The target was an AsnC family protein from Saccharopolyspora, or possibly one domain of it. Its site lay where a helix, bearing both charged and hydrophobic side chains, ran through a short loop into a strand.

Target sequence: MGLQALIGVFAAAGTTREALTALLTEQEEIARAWTTAGSADALALIHARDSDHLEQIILRLQRTKAVVHTRTQILLTELVSRG

The starting binder, a 126-residue nanobody: QVQLVESGGGLVQAGGSLRLSCAASGNVSSIRDVGWYRQTPGSQRELVATIRIYADGRAGNTNYVDSVKGRFTISGDNAKNTVYLQMSSLKPEDTAVYYCNLLTFNVATMEYFNYWGQGTQVTVSS

Predicted complex (target, then binder):
Amino acid sequence: MGLQALIGVFAAAGTTREALTALLTEQEEIARAWTTAGSADALALIHARDSDHLEQIILRLQRTKAVVHTRTQILLTELVSRG
Amino acid sequence: QVQLVESGGGLVQAGGSLRLSCAASGNVSSIRDVGWYRQTPGSQRELVATIRIYADGRAGNTNYVDSVKGRFTISGDNAKNTVYLQMSSLKPEDTAVYYCNLLTFNVATMEYFNYWGQGTQVTVSS
């Protein structure tokens, strides 16, 4: 019944991995998160109840000065699931 | 590209009033939230007040930190792309640099961006 989303997090210059990890760890809705070798500094897998809850999570991240920008992809149908 | 210009800071006696302005230029049609933050040396930036801006430009819900409730009022003038912070009954502890913050949302990309002004000093003398 809920939403799953991937949130790309783009951190302010000088944000340490420790600071980013601490921020992401505080968000109970984050199931998993990774640094990436791509454009985002972190990619977080989020479980939200609905779109309003998803926005609340995003705003909570954006209120910190460590986060400059986020990009969200809502996940729809799971095509493959392996154990 | 969004640019923010704060104005209205200055020196005022305790009990006095000031009105801060934050004028936004650029692509303001994507504005989602506007806020005022303040910071003293050696401290983290503190949220003071926010106002939600709907896609059609209407002002929505406001929120205030407890220490300014009843004394400060955030408002918007959509025609001028300007947000105000009316500060009344000022106290020495309100002394800080006040920063305007703009949150934009691009619905096509599902992206949020923060923009910050350069700040305006408010000094409240006893």

None of these binders was made or tested, and all structures and outcomes were computed. Residues are numbered sequentially along each chain, not by an antibody scheme.

At the start, the binder's CDR3 paired with the target strand, backbone to backbone, through Met110, Tyr112 and Asn114. The binder's Arg32 in CDR1 and Arg52 in CDR2 formed salt bridges with Glu55 on the target helix. Each mutant was built from the best design so far, the incumbent, and compared with it.

Y112R replaced a CDR3 tyrosine that hydrogen-bonded to target Glu55, lay against Ile58 and Gln62, and paired its backbone with Thr70. The target was predicted to find this mutant an essentially unchanged partner, and the incumbent stayed. The arginine kept the Ile58 contact and backbone bond, suggesting that its long aliphatic stem could partly stand in for the ring.

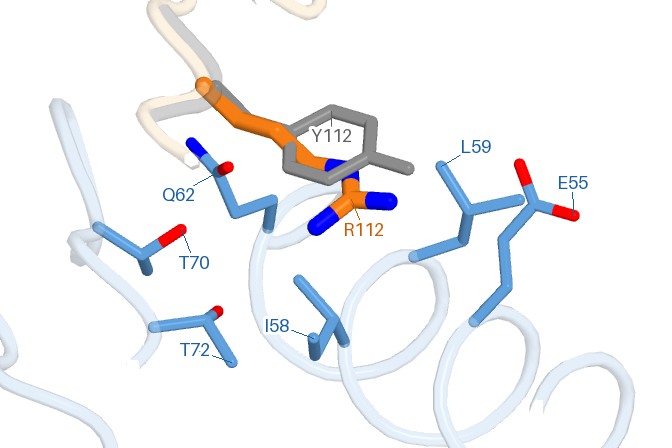
Y112R, with the old side chain in gray, the new one in orange, and target residues including Glu55, Ile58 and Thr70 in blue. The close-ups each come from a single predicted structure, whose polar contacts are dashed; the description keeps to bonds found in a majority of the models.

L103F changed a CDR3 leucine resting on target Gln62. In the modelling, it performed far worse than the incumbent and was dropped. No reliable binding pose emerged; a rigid aromatic ring was probably too bulky for the space against the helix.

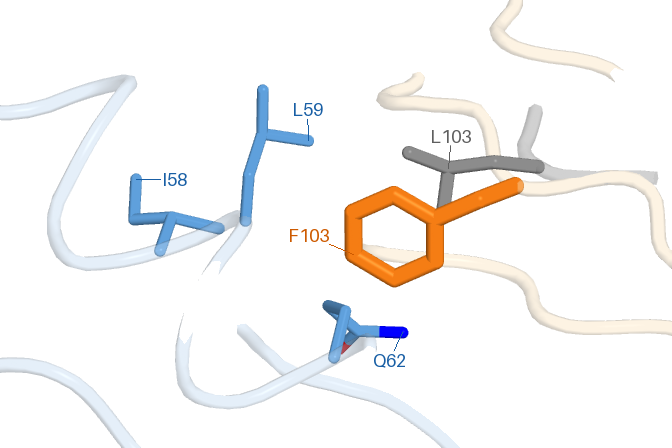
L103F laid onto the earlier pose, beside target Ile58, Leu59 and Gln62.

E111Y replaced a CDR3 glutamate that lay against target His69 and Arg71, hydrogen-bonding to the first and forming a salt bridge with the second. The computed verdict was strongly detrimental, so the glutamate stayed. The mutant could not be placed with confidence, perhaps because a large neutral ring poorly complemented this basic stretch of strand.

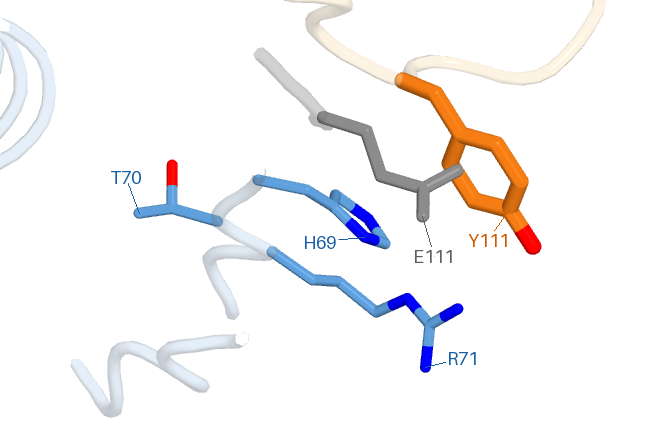
E111Y laid onto the earlier pose, with target His69, Thr70 and Arg71.

V107Y+M110G+Y112F+F113L altered much of CDR3. The binder's Val107 had no stable contact, Met110 paired with and rested on target Thr72, Tyr112 spanned helix and strand, and Phe113 touched target His69. The combination was predicted to reduce affinity and was not kept. Its pose was uncertain. Glycine may have loosened the paired backbone, but no mutation could be blamed individually.

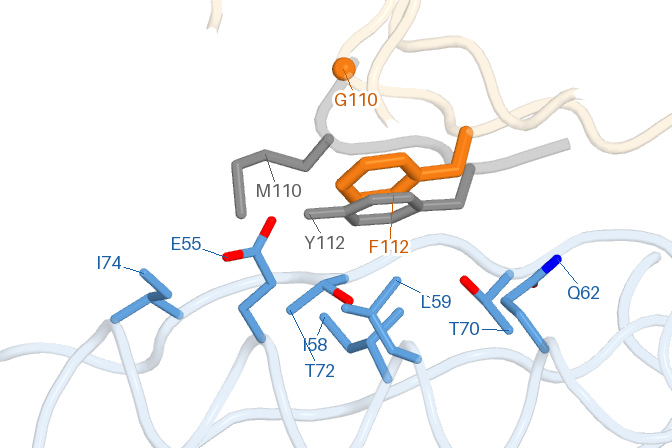
Y112F and M110G laid onto the earlier pose, near target Glu55, Ile58, Thr70 and Thr72.

N114S shortened a CDR3 residue that hydrogen-bonded to the backbones of target Gln62 and Val67 and paired with Val68. The target was expected to find this mutant a tighter partner, and it became the incumbent. Serine gave up the Val67 bond, kept the others and settled against Val68. In this background, a smaller polar side chain may have fitted more closely.

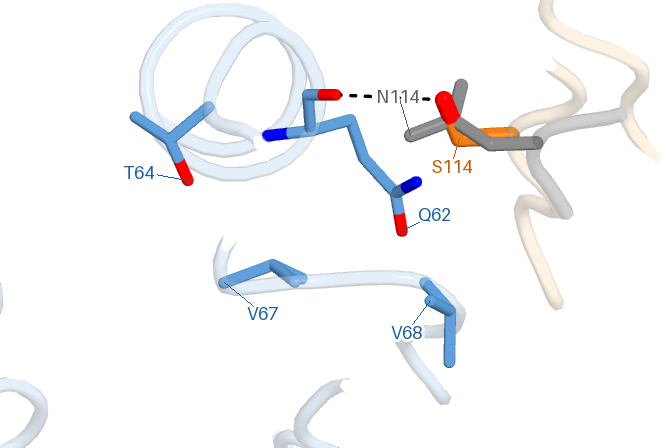
N114S among target Gln62, Thr64, Val67 and Val68.

F113Y added a hydroxyl to the CDR3 ring lying on target His69. Its predicted performance was on par with the incumbent, which stayed. Tyrosine kept the packing and added a hydrogen bond to His69. Such a bond can bring little net benefit, since both partners must give up bonds to water.

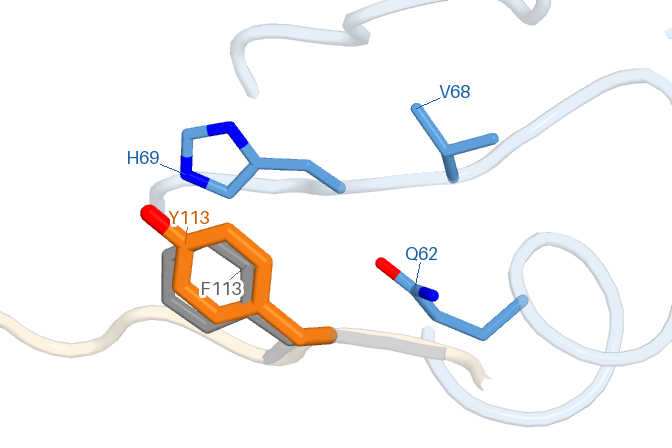
F113Y with target Gln62, Val68 and His69.

T50D+T109Q+M110K+Y112S changed binder threonines that only grazed the target, Thr50 in CDR2 at Arg63 and Thr109 in CDR3 at Arg71 and Thr72. It also replaced Met110, then against target Thr72 and Ile74, and the helix-facing Tyr112. The predicted verdict was severely detrimental, and the set was discarded. No dependable pose was found. Lost hydrophobic packing at positions 110 and 112 was one possible cause.

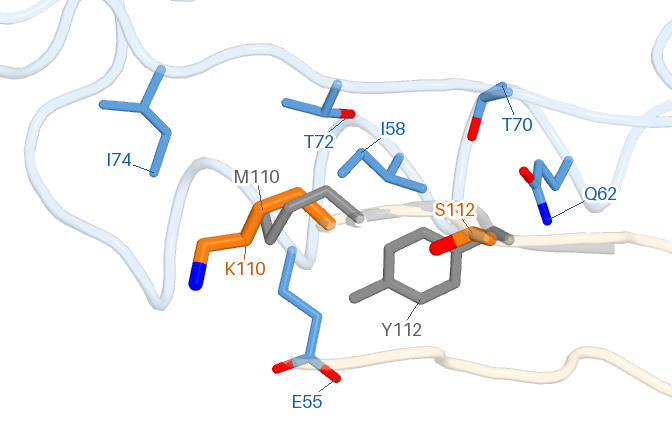
Y112S and M110K near target Glu55, Ile58, Thr72 and Ile74.

L103V trimmed the binder leucine that now touched target Leu59 and Gln62. It was predicted to enhance affinity and was carried forward. Valine kept both contacts, while binder Asp33 reached target Leu59, binder Arg52 gained a salt bridge to target Asp52, and binder Ser114 added a hydrogen bond to target Gln62. Together with the phenylalanine result, this suggested that less bulk here let the surrounding loops settle onto the helix.

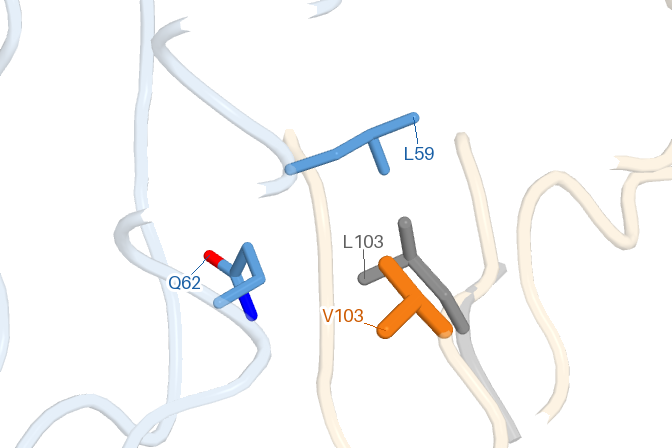
L103V against target Leu59 and Gln62.

D33N removed the charge from a CDR1 aspartate that touched target Leu59 and formed a salt bridge with Arg63. The target was predicted to find it a much looser partner, so the incumbent stood. Asparagine kept the Leu59 contact without the salt bridge, and the pose shifted. Despite some new contacts, binder Arg52 lost its bridge to target Glu55, and binder Met110 its backbone bond to target Thr72. The charge pair may have held this particular design in register.

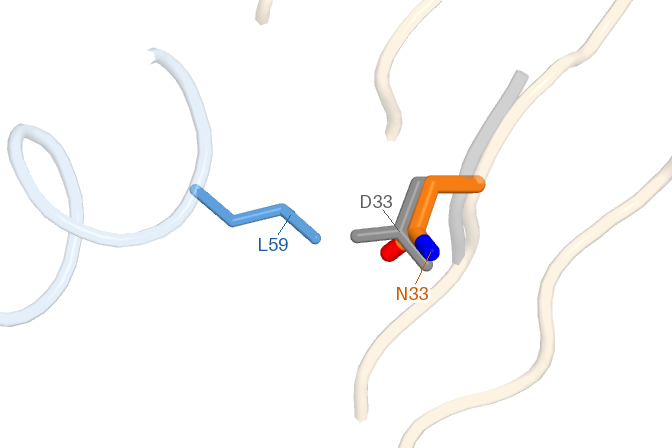
D33N beside target Leu59, with the old binder laid onto the new pose.

T50N+T109S+Y112D+F113L replaced the binder threonines skimming target Arg63 and Arg71, the tyrosine lying across target Glu55, Ile58, Leu59 and Gln62, and the phenylalanine on target His69. It was computed to perform far worse than the incumbent and was set aside. The pose was unresolved. An aspartate near target Glu55 could have been repelled, though its effect was not isolated.

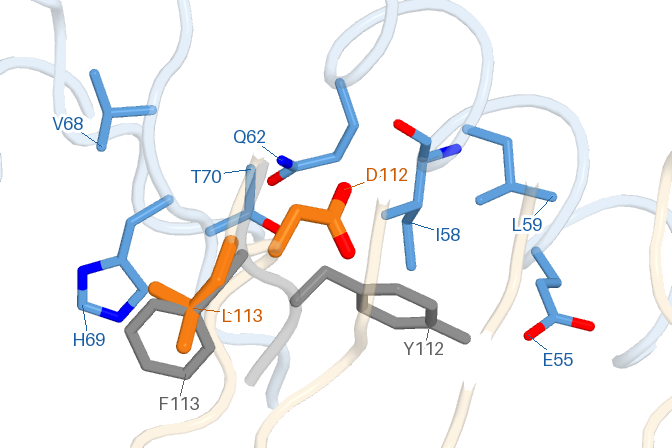
Y112D and F113L laid onto the earlier pose, with target Glu55, Ile58, Gln62 and His69.

R52Y exchanged the CDR2 arginine that formed salt bridges with target Asp52 and Glu55. The computed verdict was beneficial, making this the incumbent. Tyrosine hydrogen-bonded to Glu55 and lay against both Glu55 and Leu59, while binder Ser114 regained contact with target Val68. Covering the hydrophobic Leu59 while still satisfying Glu55 apparently outweighed the lost charge pairs.

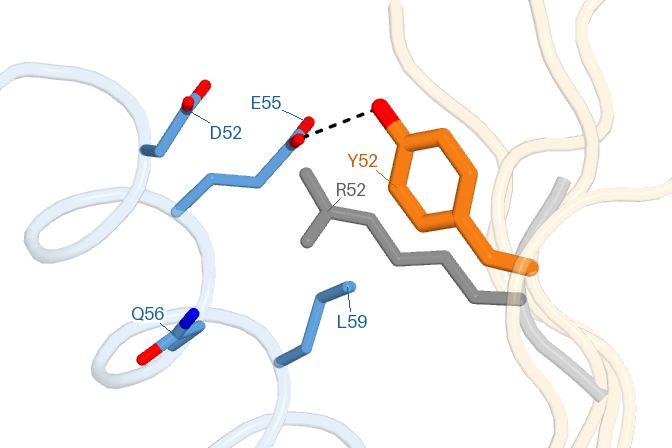
R52Y with target Asp52, Glu55, Gln56 and Leu59.

D33N+Y52R+V107S+S114N neutralized the binder aspartate paired with target Arg63, reverted the tyrosine on target Glu55 and Leu59, replaced a valine with no lasting contact, and reverted the serine bonded to target Gln62 and Val68. The combination was predicted to enhance affinity and became the incumbent.

The restored Arg52 bridged to target Asp52 and Glu55 and now also lay on Leu59. Binder Asn114 bonded to the backbones of target Gln62, Thr64 and Val67, and framework residues Leu47 and Trp116 met target Arg63 and Thr64, respectively. Binder Asn33 still touched Leu59, Tyr112 left Leu59 and Gln62, and Ser107 made no persistent contact. This design differed from the earlier D33N mutant only by V107S+S114N, so one or both of those changes turned the outcome around. A mutation's effect can depend heavily on its background.

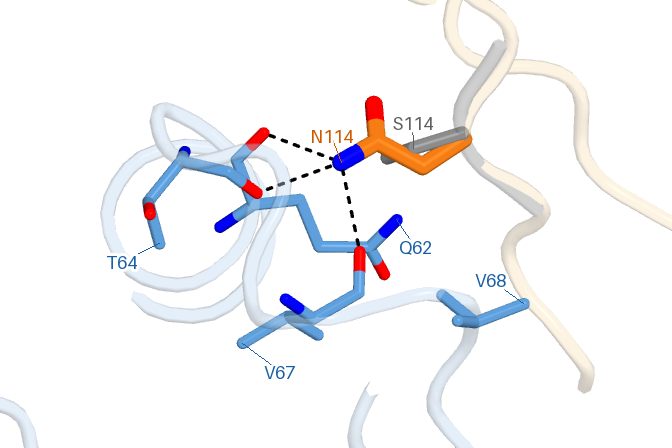
S114N among target Gln62, Thr64, Val67 and Val68.

V103P+T109V+E111S+F113Y changed the binder valine on target Leu59 and Gln62, the threonine brushing Arg71, the glutamate on His69 and Arg71, and the phenylalanine on His69. The target was expected to find this a far looser partner, and it was not retained. No trustworthy pose resulted. Proline may have distorted CDR3, or serine may have fallen short of the strand; F113Y alone had earlier been neutral.

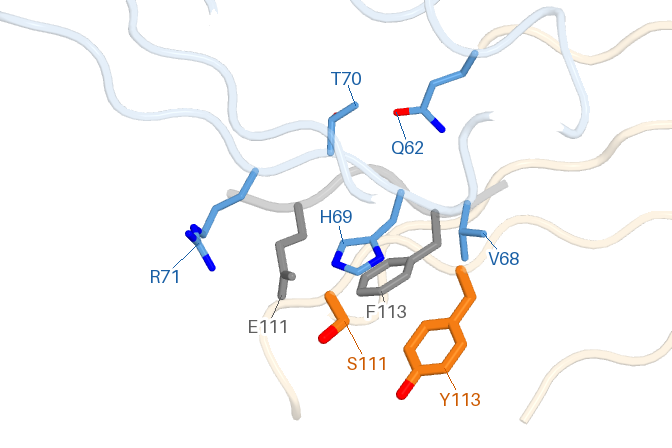
E111S and F113Y laid onto the earlier pose, near target His69, Thr70 and Arg71.

Y54R+V103L+Y112D+F113I altered a CDR2 tyrosine in faint contact with target Asp52, along with the CDR3 residues on target Leu59 and Gln62, on Glu55 and Ile58, and on His69. Its modelled performance fell far below that of the incumbent, which remained. The binding geometry was uncertain, but renewed bulk at 103 and a short acid at 112 were both plausible liabilities.

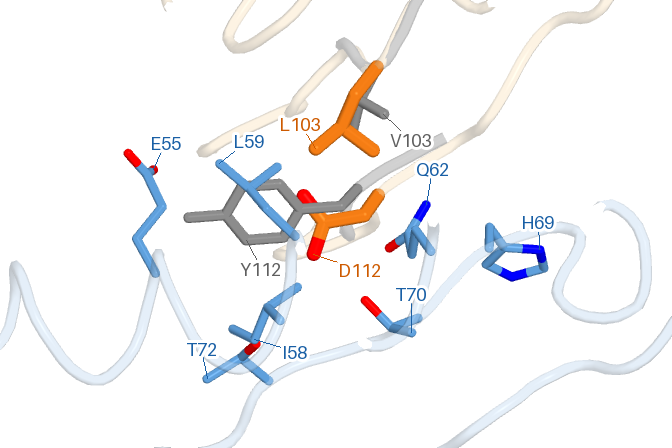
Y112D and V103L laid onto the earlier pose, with target Glu55, Ile58, Leu59 and Gln62.

R32S+N33Y+Y112L+F113Y replaced the CDR1 residues on target Glu55 and Leu59, plus the CDR3 rings on target Glu55, Ile58 and His69. The predicted verdict was heavily detrimental, and nothing was carried forward. The mutant had no well-defined pose. Removing both Arg32 and Tyr112 may have left target Glu55 short of polar partners, although the mutations could not be separated.

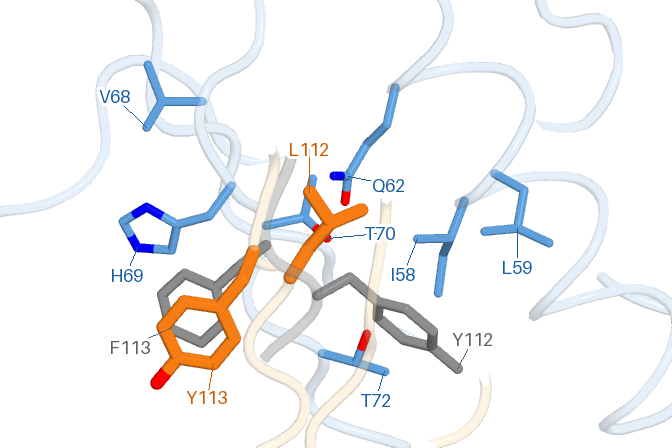
Y112L and F113Y laid onto the earlier pose, beside target Ile58, Gln62, His69 and Thr70.

Y112T shortened the binder side chain that bonded to target Glu55 and lay on Ile58. It was predicted to reduce affinity sharply, so tyrosine stayed. Threonine kept the Ile58 contact and backbone pairing and added hydrogen bonds to target Gln62 and Thr70. However, binder Arg32 lost target Glu55, and binder Leu47 lost target Arg63. Since arginine had been tolerated here, reach probably mattered more than aromaticity.

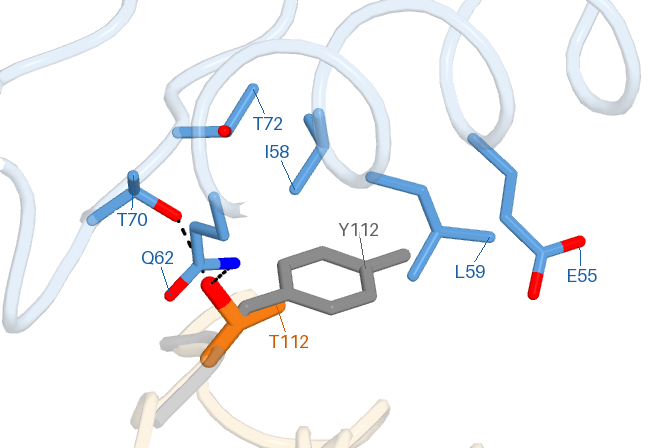
Y112T with target Glu55, Ile58, Gln62 and Thr70.

R32H replaced the CDR1 arginine that lay against target Glu55 in a salt bridge. The target was predicted to find this mutant a much looser partner, and the incumbent held. Histidine still touched Glu55 but offered only a hydrogen bond. Binder Arg52 also lost its bridge to target Asp52, and binder Val103 its contact with target Gln62. A shorter, mostly neutral side chain seemed unable to anchor this end of the interface.

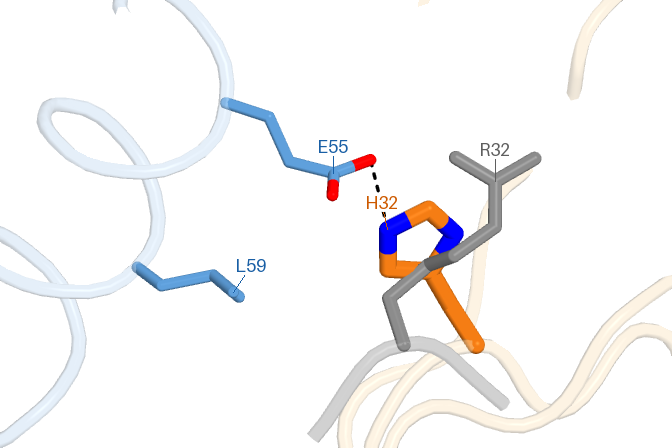
R32H beside target Glu55 and Leu59.

The best design overall came from the D33N+Y52R+V107S+S114N mutant. After its reversions, it differed from the start by D33N+L103V+V107S. It was predicted to bind far better than the starting nanobody, and its interface was modelled with confidence.

Final sequence: QVQLVESGGGLVQAGGSLRLSCAASGNVSSIRNVGWYRQTPGSQRELVATIRIYADGRAGNTNYVDSVKGRFTISGDNAKNTVYLQMSSLKPEDTAVYYCNLVTFNSATMEYFNYWGQGTQVTVSS

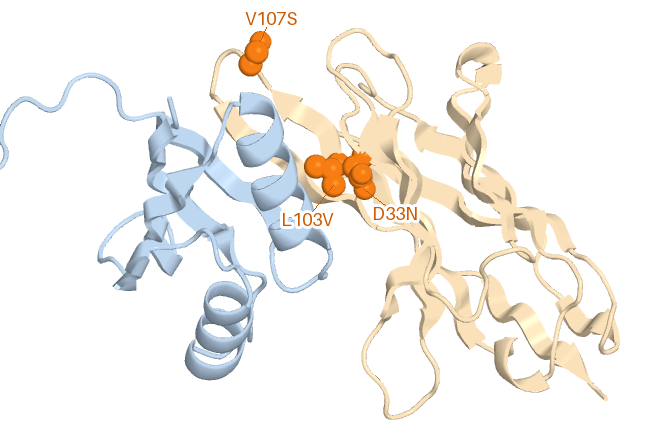
The final complex, with the target in pale blue, the binder in pale orange and the side chains that differ from the start as orange spheres.

The predictions favored a binder whose CDR3 backbone paired with target Thr72, Thr70 and Val68 through positions 110, 112 and 114. Along that stretch they favored glutamate at 111 facing target His69 and Arg71, a long side chain such as tyrosine at 112 over target Ile58, phenylalanine or tyrosine at 113, and asparagine or serine at 114, depending on background. Against the helix, they favored arginine at binder position 32 for target Glu55, arginine or tyrosine at 52 to engage Glu55 and cover Leu59, and a compact valine at 103. Framework residues Tyr37, Leu47 and Trp116 extended the interface around target Arg63.

The predictions argued against extra bulk at binder position 103, tyrosine at 111, short side chains at 112 and loss of the arginine at 32. They also disfavored neutralizing Asp33 on its own, since asparagine there fared well only alongside Ser107 and Asn114.